# Mutations in a minibinder against a polyketide cyclase/dehydrase

The target was a polyketide cyclase/dehydrase from Microbacteriaceae.

Target sequence: MIAEREERAATSRWERRVVVDATVRHPVEAVFPYLSDPTRWHDFAPAVAFRAQIDHGPPRVGTRWMATDRIGPFRIHFIDTLDLLDEGRRVVWLSSAPWNSRVEYACVGSGAQTRIRAEYSGKLSGSLRWQLGWMPDLATHWILAQDFRRLDRLLTERARAAGRWQGRHPPAEAGAEATHEG

Starting binder sequence: DDNYDDEEFNQVAFLLVFGNLIIKYKKQGLNGSEIVDEFAKNMSEKYGVEVDQEEFAKWKEFLKEVLK

Folding the sequences together gives this model.
């Protein structure tokens, strides 16, 4: 279907588009919950200072989060809105002024790996768009790439910690393979 | 390898996000400290941006060193 392409074209009419492709060495069931829950973003995304759900109840399309990002000496306050949730596959976030942005995370699982495609588009508020120019697009690309590397490391550390707590014991030697490490 | 701690990440992100504006103010003759002051003036409540006064001095010194 072409609907997704048409939607992206419409949202990018006045704005630049940033695309980041990454591979996280963990199954989509481990990865996607981090992309779809803003309260987890501070664990791997250093520019995220704070996300807190505003609307009551389980998250659904239209649910909003109070948001603060931290860039240099600045704390930037805005609202994130869940715009689309296709569990395990796609999630779309809208950020209010001054970012006025849309980011889509699309995931394809392949066994123990997940490929993530992040597509960001934004239109900075007022004169800020002209003052900052194209540099925020470069920053966004770098930030997202770093976030995914950090997510990969976070999930690896949590898997290792889980292995340490479950412990190991010697099996009867009949070919039990130790495929986990720590 | 390219493993940035949170402070290094924030420094790079700041320079990347605000690079064009930093260059603009430098061309106007502002030094690093004056550039951070001008940011605070322009970025405050109009754009939903808050300045952390305790961090402010650190960022003035950082940009002053970068633009030497």
């Amino acid at each position: 279907m072409i609907a997704e392409r048409e939607e992206r074209a419409a949202t990018s009419r006045w704005e630049r588009r940033v695309v980041v492709d990454a591979t996280v060495r963990h199954p989509v069931e481990a990865v996607f919950p981090y992309l779809s829950d803003p309260t987890r973003w501070h664990d791997f995304a250093p520019a995220v200072a704070f996300r807190a759900q505003i609307d009551h109840g389980p998250p659904r399309v239209g649910t909003r989060w109070m948001a603060t990002d931290r860039i240099g000496p600045f704390r930037i306050h805005f609202i994130d809105t869940l715009d689309l949730l296709d569990e395990g596959r796609r999630v779309v976030w809208l950020s209010s002024a001054p970012w006025n942005s849309r980011v889509e995370y699309a995931c394809v699982g392949s066994g123990a790996q997940t490929r993530i495609r992040a597509e960001y588009s934004g239109k900075l508020s007022g004169s800020l768009r002209w003052q900052l120019g194209w540099m925020p697009d470069l920053a966004t690309h770098w930030i997202l790439a770093q976030d995914f590397r950090r997510l990969d490391r976070l999930l690896t550390e949590r898997a290792r910690a889980a292995g340490r707590w479950q412990g190991r014991h010697p099996p009867a030697e009949a070919g039990a393979e130790a495929t986990h490490e720590g | 390898d390219d493993n940035y701690d949170d402070e290094e990440f924030n420094q790079v992100a700041f320079l990347l996000v605000f690079g064009n504006l930093i260059i603009k103010y430098k061309k106007q003759g502002l030094n690093g400290s004056e550039i951070v002051d001008e940011f605070a003036k322009n970025m405050s409540e109009k754009y939903g941006v808050e300045v952390d006064q305790e961090e402010f001095a650190k960022w003035k010194e950082f940009l002053k060193e970068v633009l030497k």

Every structure and outcome below was predicted by a model, and none was measured.

Mutant 1. F14W enlarged a ring in the binder's first helix that lay against target G72, P73 and F74. The variant's predicted affinity fell far below that of the starting sequence, which remained the working design. The model could not place the mutant reliably, so there were no new contacts to interpret. Tryptophan's double ring may have been too bulky for a space that suited phenylalanine.

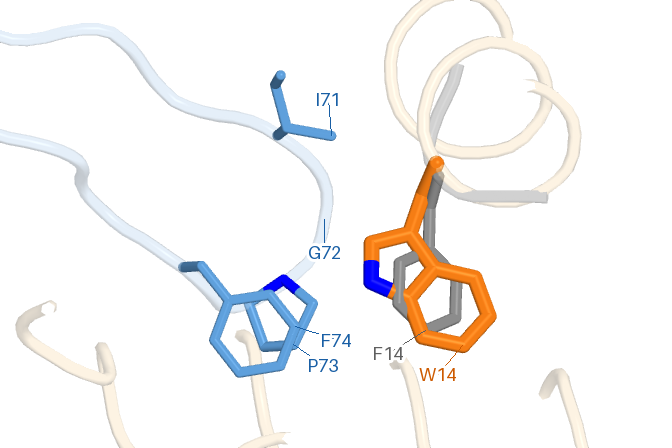
F14W beside target I71, G72, P73 and F74, with the old side chain in gray, the new one in orange and the target residues in blue. In every panel, a dashed line is a polar contact in that particular model; the discussion ignores those that don't recur across predictions.

Mutant 2. W59H put a smaller, more polar ring in the binder's third helix, where tryptophan had rested on target G72 and P73. According to the prediction, this variant bound about as well as the working design, and it was not kept. Histidine touched the same residues, while some contacts shifted elsewhere. A smaller ring was apparently enough to cover this turn of the target.

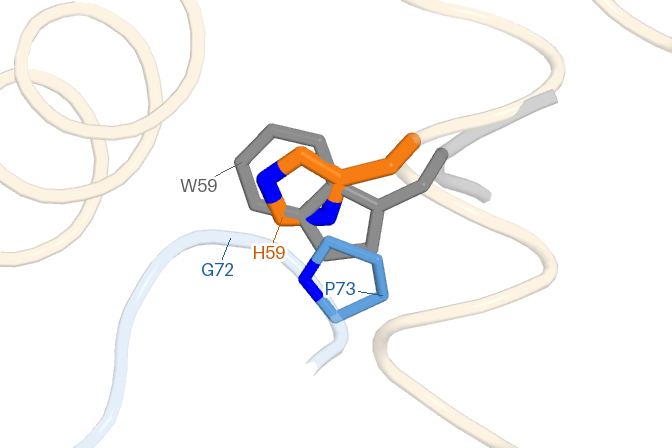
W59H with target G72 and P73.

Mutant 3. D6P/F39Y/E50I changed three binder sites. D6 had formed a salt bridge with target R150, F39 had leaned on target F74, and E50 had hydrogen-bonded to target H77 and the backbone of R75. The sequence containing these mutations was predicted to bind far more loosely and was dropped. Binder Y39 still met F74, and I50 kept the backbone bond but only packed against H77. Proline lost the salt bridge and may also have constrained the start of the first helix, but no single mutation could be blamed.

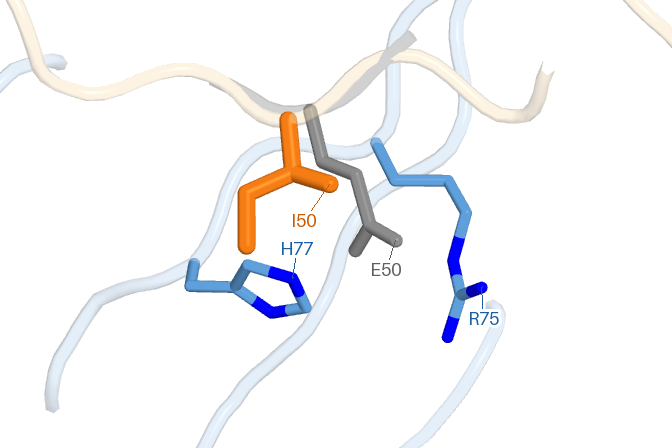
E50I with target R75 and H77.

Mutant 4. N3D added a negative charge near the binder's N-terminus, where asparagine had only grazed target R153. With this mutation, engagement with the target was expected to be preserved, and the working design stayed as it was. Aspartate found no lasting partner, although binder N42 gained a hydrogen bond to target Q131. This loop position may have been too mobile to hold a salt bridge with the nearby arginines.

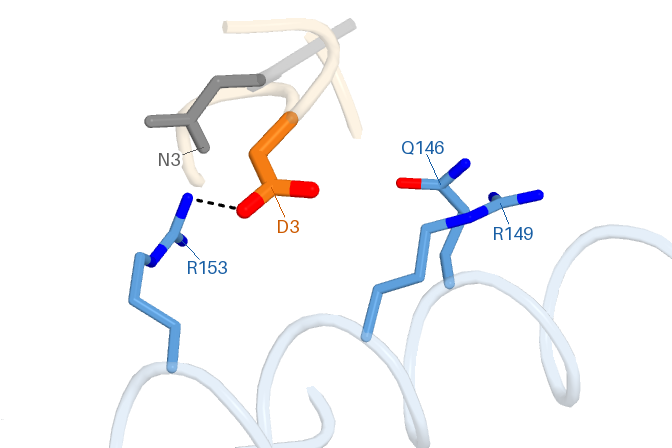
N3D with target Q146, R149 and R153.

Mutant 5. N10E introduced an acid into the binder's first helix, replacing an asparagine that lightly touched target R70 and G72. The variant's computed affinity increased, and it became the working design. Glutamate formed a salt bridge with R70. Its extra length and negative charge probably let it pair with an arginine that the shorter, neutral side chain had hardly reached.

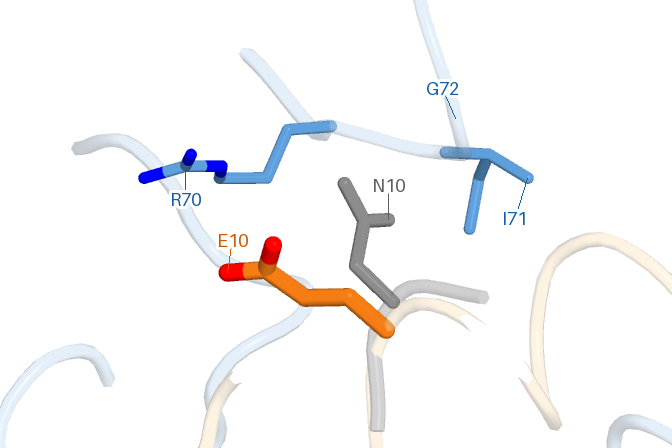
N10E with target R70, I71 and G72.

Mutant 6. D2E lengthened an acidic residue in the binder's N-terminal loop that had no consistent contact with the target. The model had this variant binding much like the working design, so D2 was retained. Glutamate merely brushed target Q146 and R149, probably too lightly to help. The salt bridge between binder E10 and target R70 also disappeared without evident cost, a sign that it might be fragile.

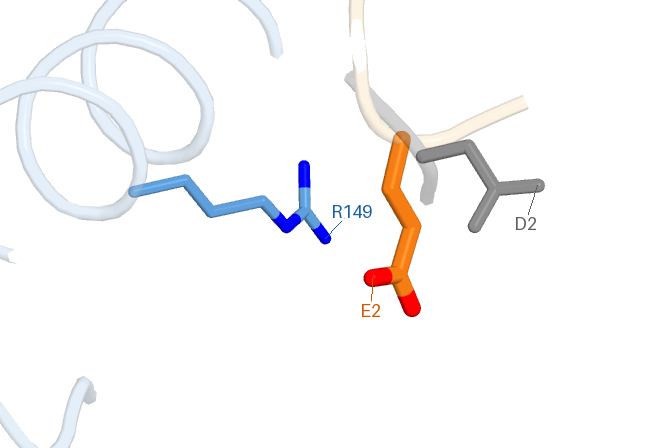
D2E with target R149.

Mutant 7. N42L placed a hydrophobic side chain in the binder's second helix, where asparagine had lacked a steady partner on the target. The sequence containing N42L was predicted to bind more tightly and became the working design. Leucine settled against target Q131. Nearby, binder K46 and Y47 gained hydrogen bonds to target S127 and the L128 backbone, respectively, while binder G48 lost its backbone bond to target H77. Glutamine has a nonpolar stem beneath its polar tip, and leucine may have used it to seat the helix more closely.

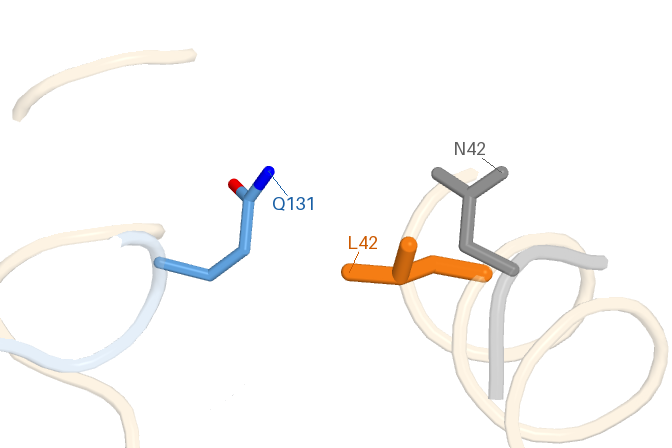
N42L with target Q131.

Mutant 8. F39I exchanged an aromatic ring in the binder's second helix, in contact with target F74, for a smaller branched side chain. The binder's modelled engagement with the target was enhanced, and F39I joined N10E and N42L in the working design. Isoleucine still touched F74, and binder A40 now reached it too, although some hydrogen bonding to target S127 was lost. Less bulk probably allowed the helix to fit more snugly around the target's ring.

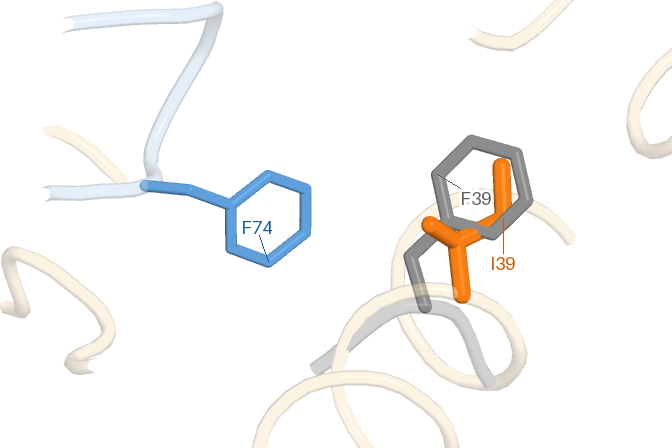
F39I with target F74.

Mutant 9. V49F enlarged a residue in the loop after the binder's second helix, where valine had touched target F74. Predicted affinity was maintained, and the mutation was not carried forward. Phenylalanine spread across target F74, I76, P98 and L128, but binder N20 lost its hydrogen bond to the backbone of target L132 and its contact with M135. The local gains may have been cancelled by these losses elsewhere.

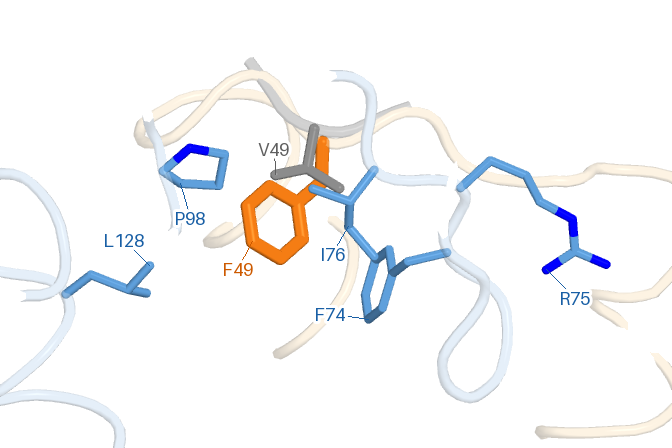
V49F with target F74, R75, I76, P98 and L128.

Mutant 10. Y4L/D6E/K24Q altered both ends of the binder's first helix and its leading loop. Y4 had lain against target W142 and Q146, D6 had paired with target R150, and K24 had skimmed target Q131. According to the prediction, the variant bound about as well as the working design, which was left unchanged. Binder L4 kept W142 and the backbone hydrogen bond to R150, E6 traded the salt bridge for contact with target P46, and Q24 had no stable partner. The salt bridge thus seemed dispensable, at least in this combination.

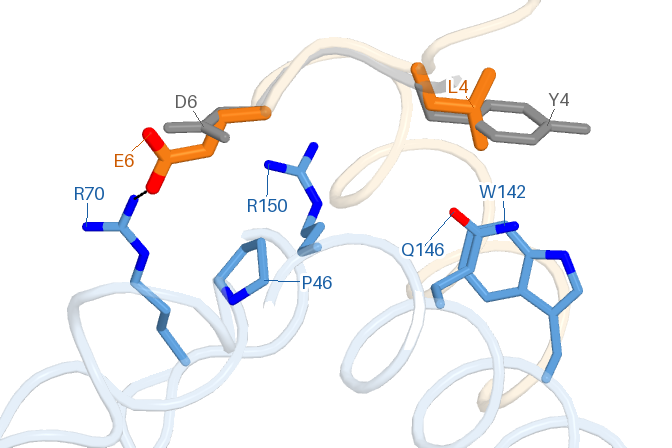
Y4L/D6E with target P46, R70, W142, Q146 and R150.

Mutant 11. G19P/K24R/I39Q changed the binder's first two helices. G19 and K24 had made only glancing contact with target M135 and Q131, respectively, while I39 had rested on target F74. This sequence was computed to bind far more loosely and was set aside. Binder P19 pressed on M135, R24 and Q39 only grazed Q131, and N20 lost its bond to the target L132 backbone. Proline may have distorted the first helix, and polar Q39 gave up the F74 contact, but their effects could not be separated.

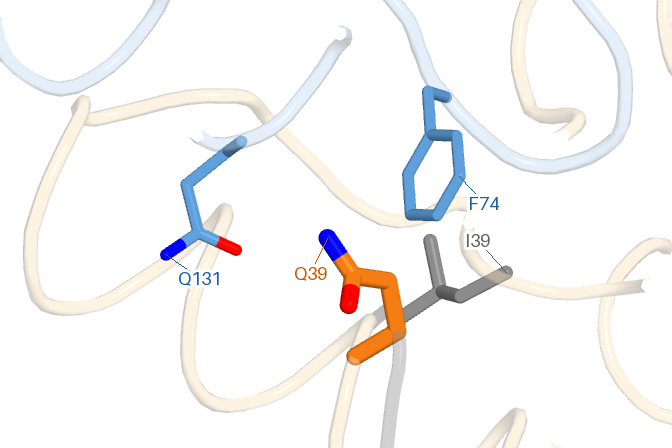
I39Q with target F74 and Q131.

Mutant 12. Y4I replaced the binder tyrosine that lay against target W142 and Q146 and bonded through its backbone to target R150. Engagement with the target was predicted to be preserved, and the working design kept Y4. Isoleucine reproduced all of these contacts. Together with the leucine in mutant 10, this suggested that a medium-sized hydrophobic side chain could do the work of the aromatic ring.

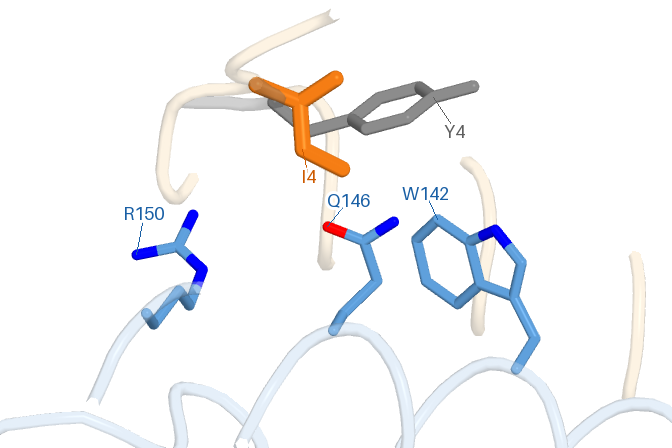
Y4I with target W142, Q146 and R150.

Mutant 13. V49D put a charge in place of the binder valine that touched target F74. The variant's predicted affinity decreased, and it was not adopted. Aspartate made no persistent contact. Binder E50 lost its backbone pairing with target R75, and binder Y47 lost its hydrogen bonds to target S127 and L128. A carboxylate is costly to bury against a nonpolar ring, and it probably unsettled the loop in a way that new contacts from the third helix could not offset.

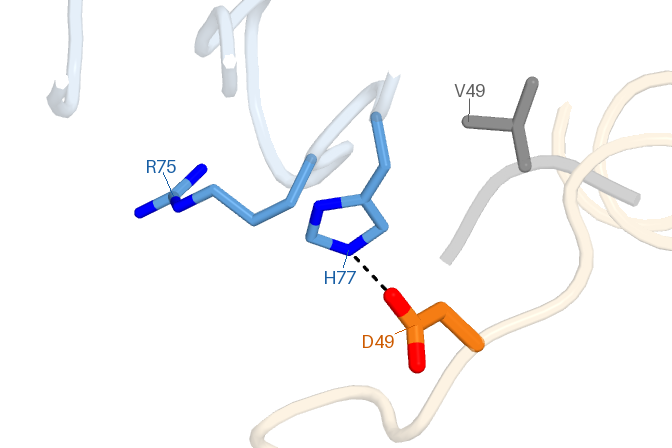
V49D with target R75 and H77, the old binder overlaid on the new pose.

Mutant 14. D5Q removed a charge from the binder's N-terminal loop, where aspartate had scarcely reached target R150. The sequence containing D5Q bound with essentially unchanged tightness in the model and was not kept. Glutamine hydrogen-bonded to target R153, but binder N3 lost its own bond to that arginine, and binder Y4 slipped off target W142 and Q146. The loop appeared to exchange one set of contacts for another of similar worth.

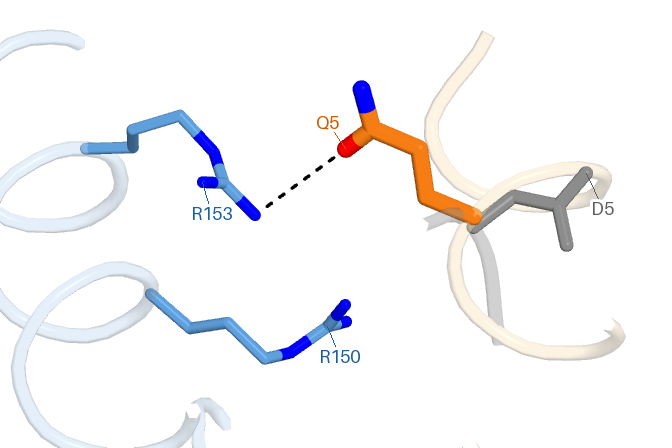
D5Q with target R150 and R153.

Mutant 15. E10N/V49I/W59H restored the binder's original asparagine and changed two other sites. In the working design, E10 now only brushed target R70, V49 touched target F74, and W59 covered target G72 and P73 while hydrogen-bonding to the G72 backbone. With these mutations, engagement was predicted to be enhanced, and the mutant became the working design. Binder N10 bonded to the G72 backbone, I49 stayed on F74, and H59 kept the packing without tryptophan's hydrogen bond. Asparagine may have taken over that bond while isoleucine filled its space better. W59H alone had been neutral in an earlier background, and no single mutation could be credited here.

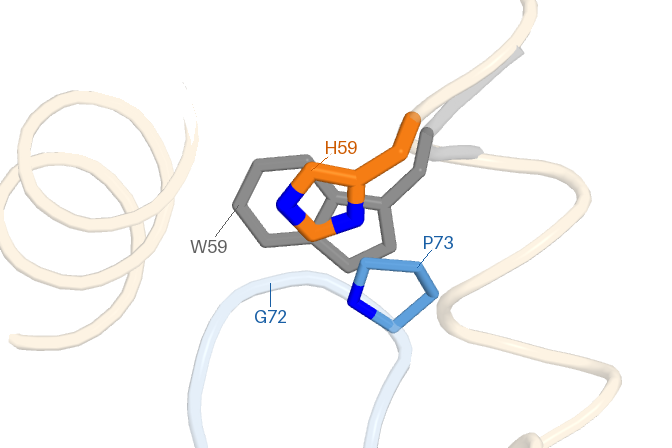
W59H with target G72 and P73.

Mutant 15 was the best design overall. It differed from the start by F39I/N42L/V49I/W59H and was predicted to bind far better, with a confidently modelled interface.

Final sequence: DDNYDDEEFNQVAFLLVFGNLIIKYKKQGLNGSEIVDEIAKLMSEKYGIEVDQEEFAKHKEFLKEVLK

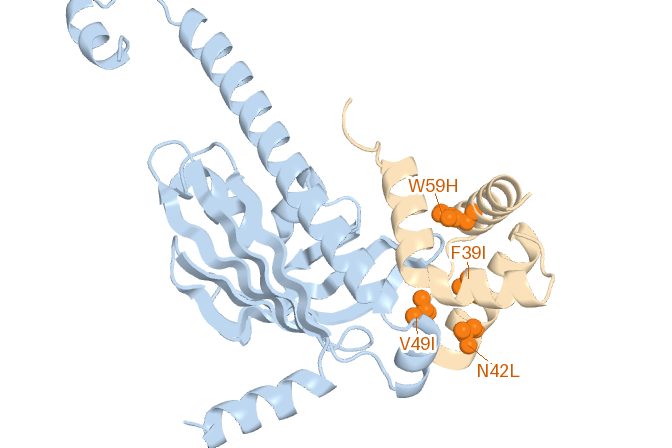
The final complex, with the target in pale blue, the binder in pale orange and the side chains that differ from the start as orange spheres.

The predictions favored a binder with a broad hydrophobic face. On its first helix, F9, V12 and L16 met the surface around target W142, while V17, F18 and L21 covered target I71, F74 and L132. These positions carried much of the interface but were never varied. Around target F74, the favored binder residues were a branched aliphatic side chain at 39 and a nonpolar one at 49, with leucine at 42 against target Q131. At the target's G72 and P73, the model preferred phenylalanine to tryptophan at binder position 14 and accepted either histidine or tryptophan at 59.

Hydrogen bonds from binder N20 and Y47 and from the backbones of E50 and D52 bordered this face. Binder position 10 suited a polar residue, either glutamate reaching target R70 or asparagine bonding to target G72, depending on its surroundings. Changes at binder positions 2 to 5 made little difference. The predictions argued against extra bulk at 14, a negative charge at 49 and, less certainly because they were tried only in combinations, prolines in the first helix and polar groups at 39.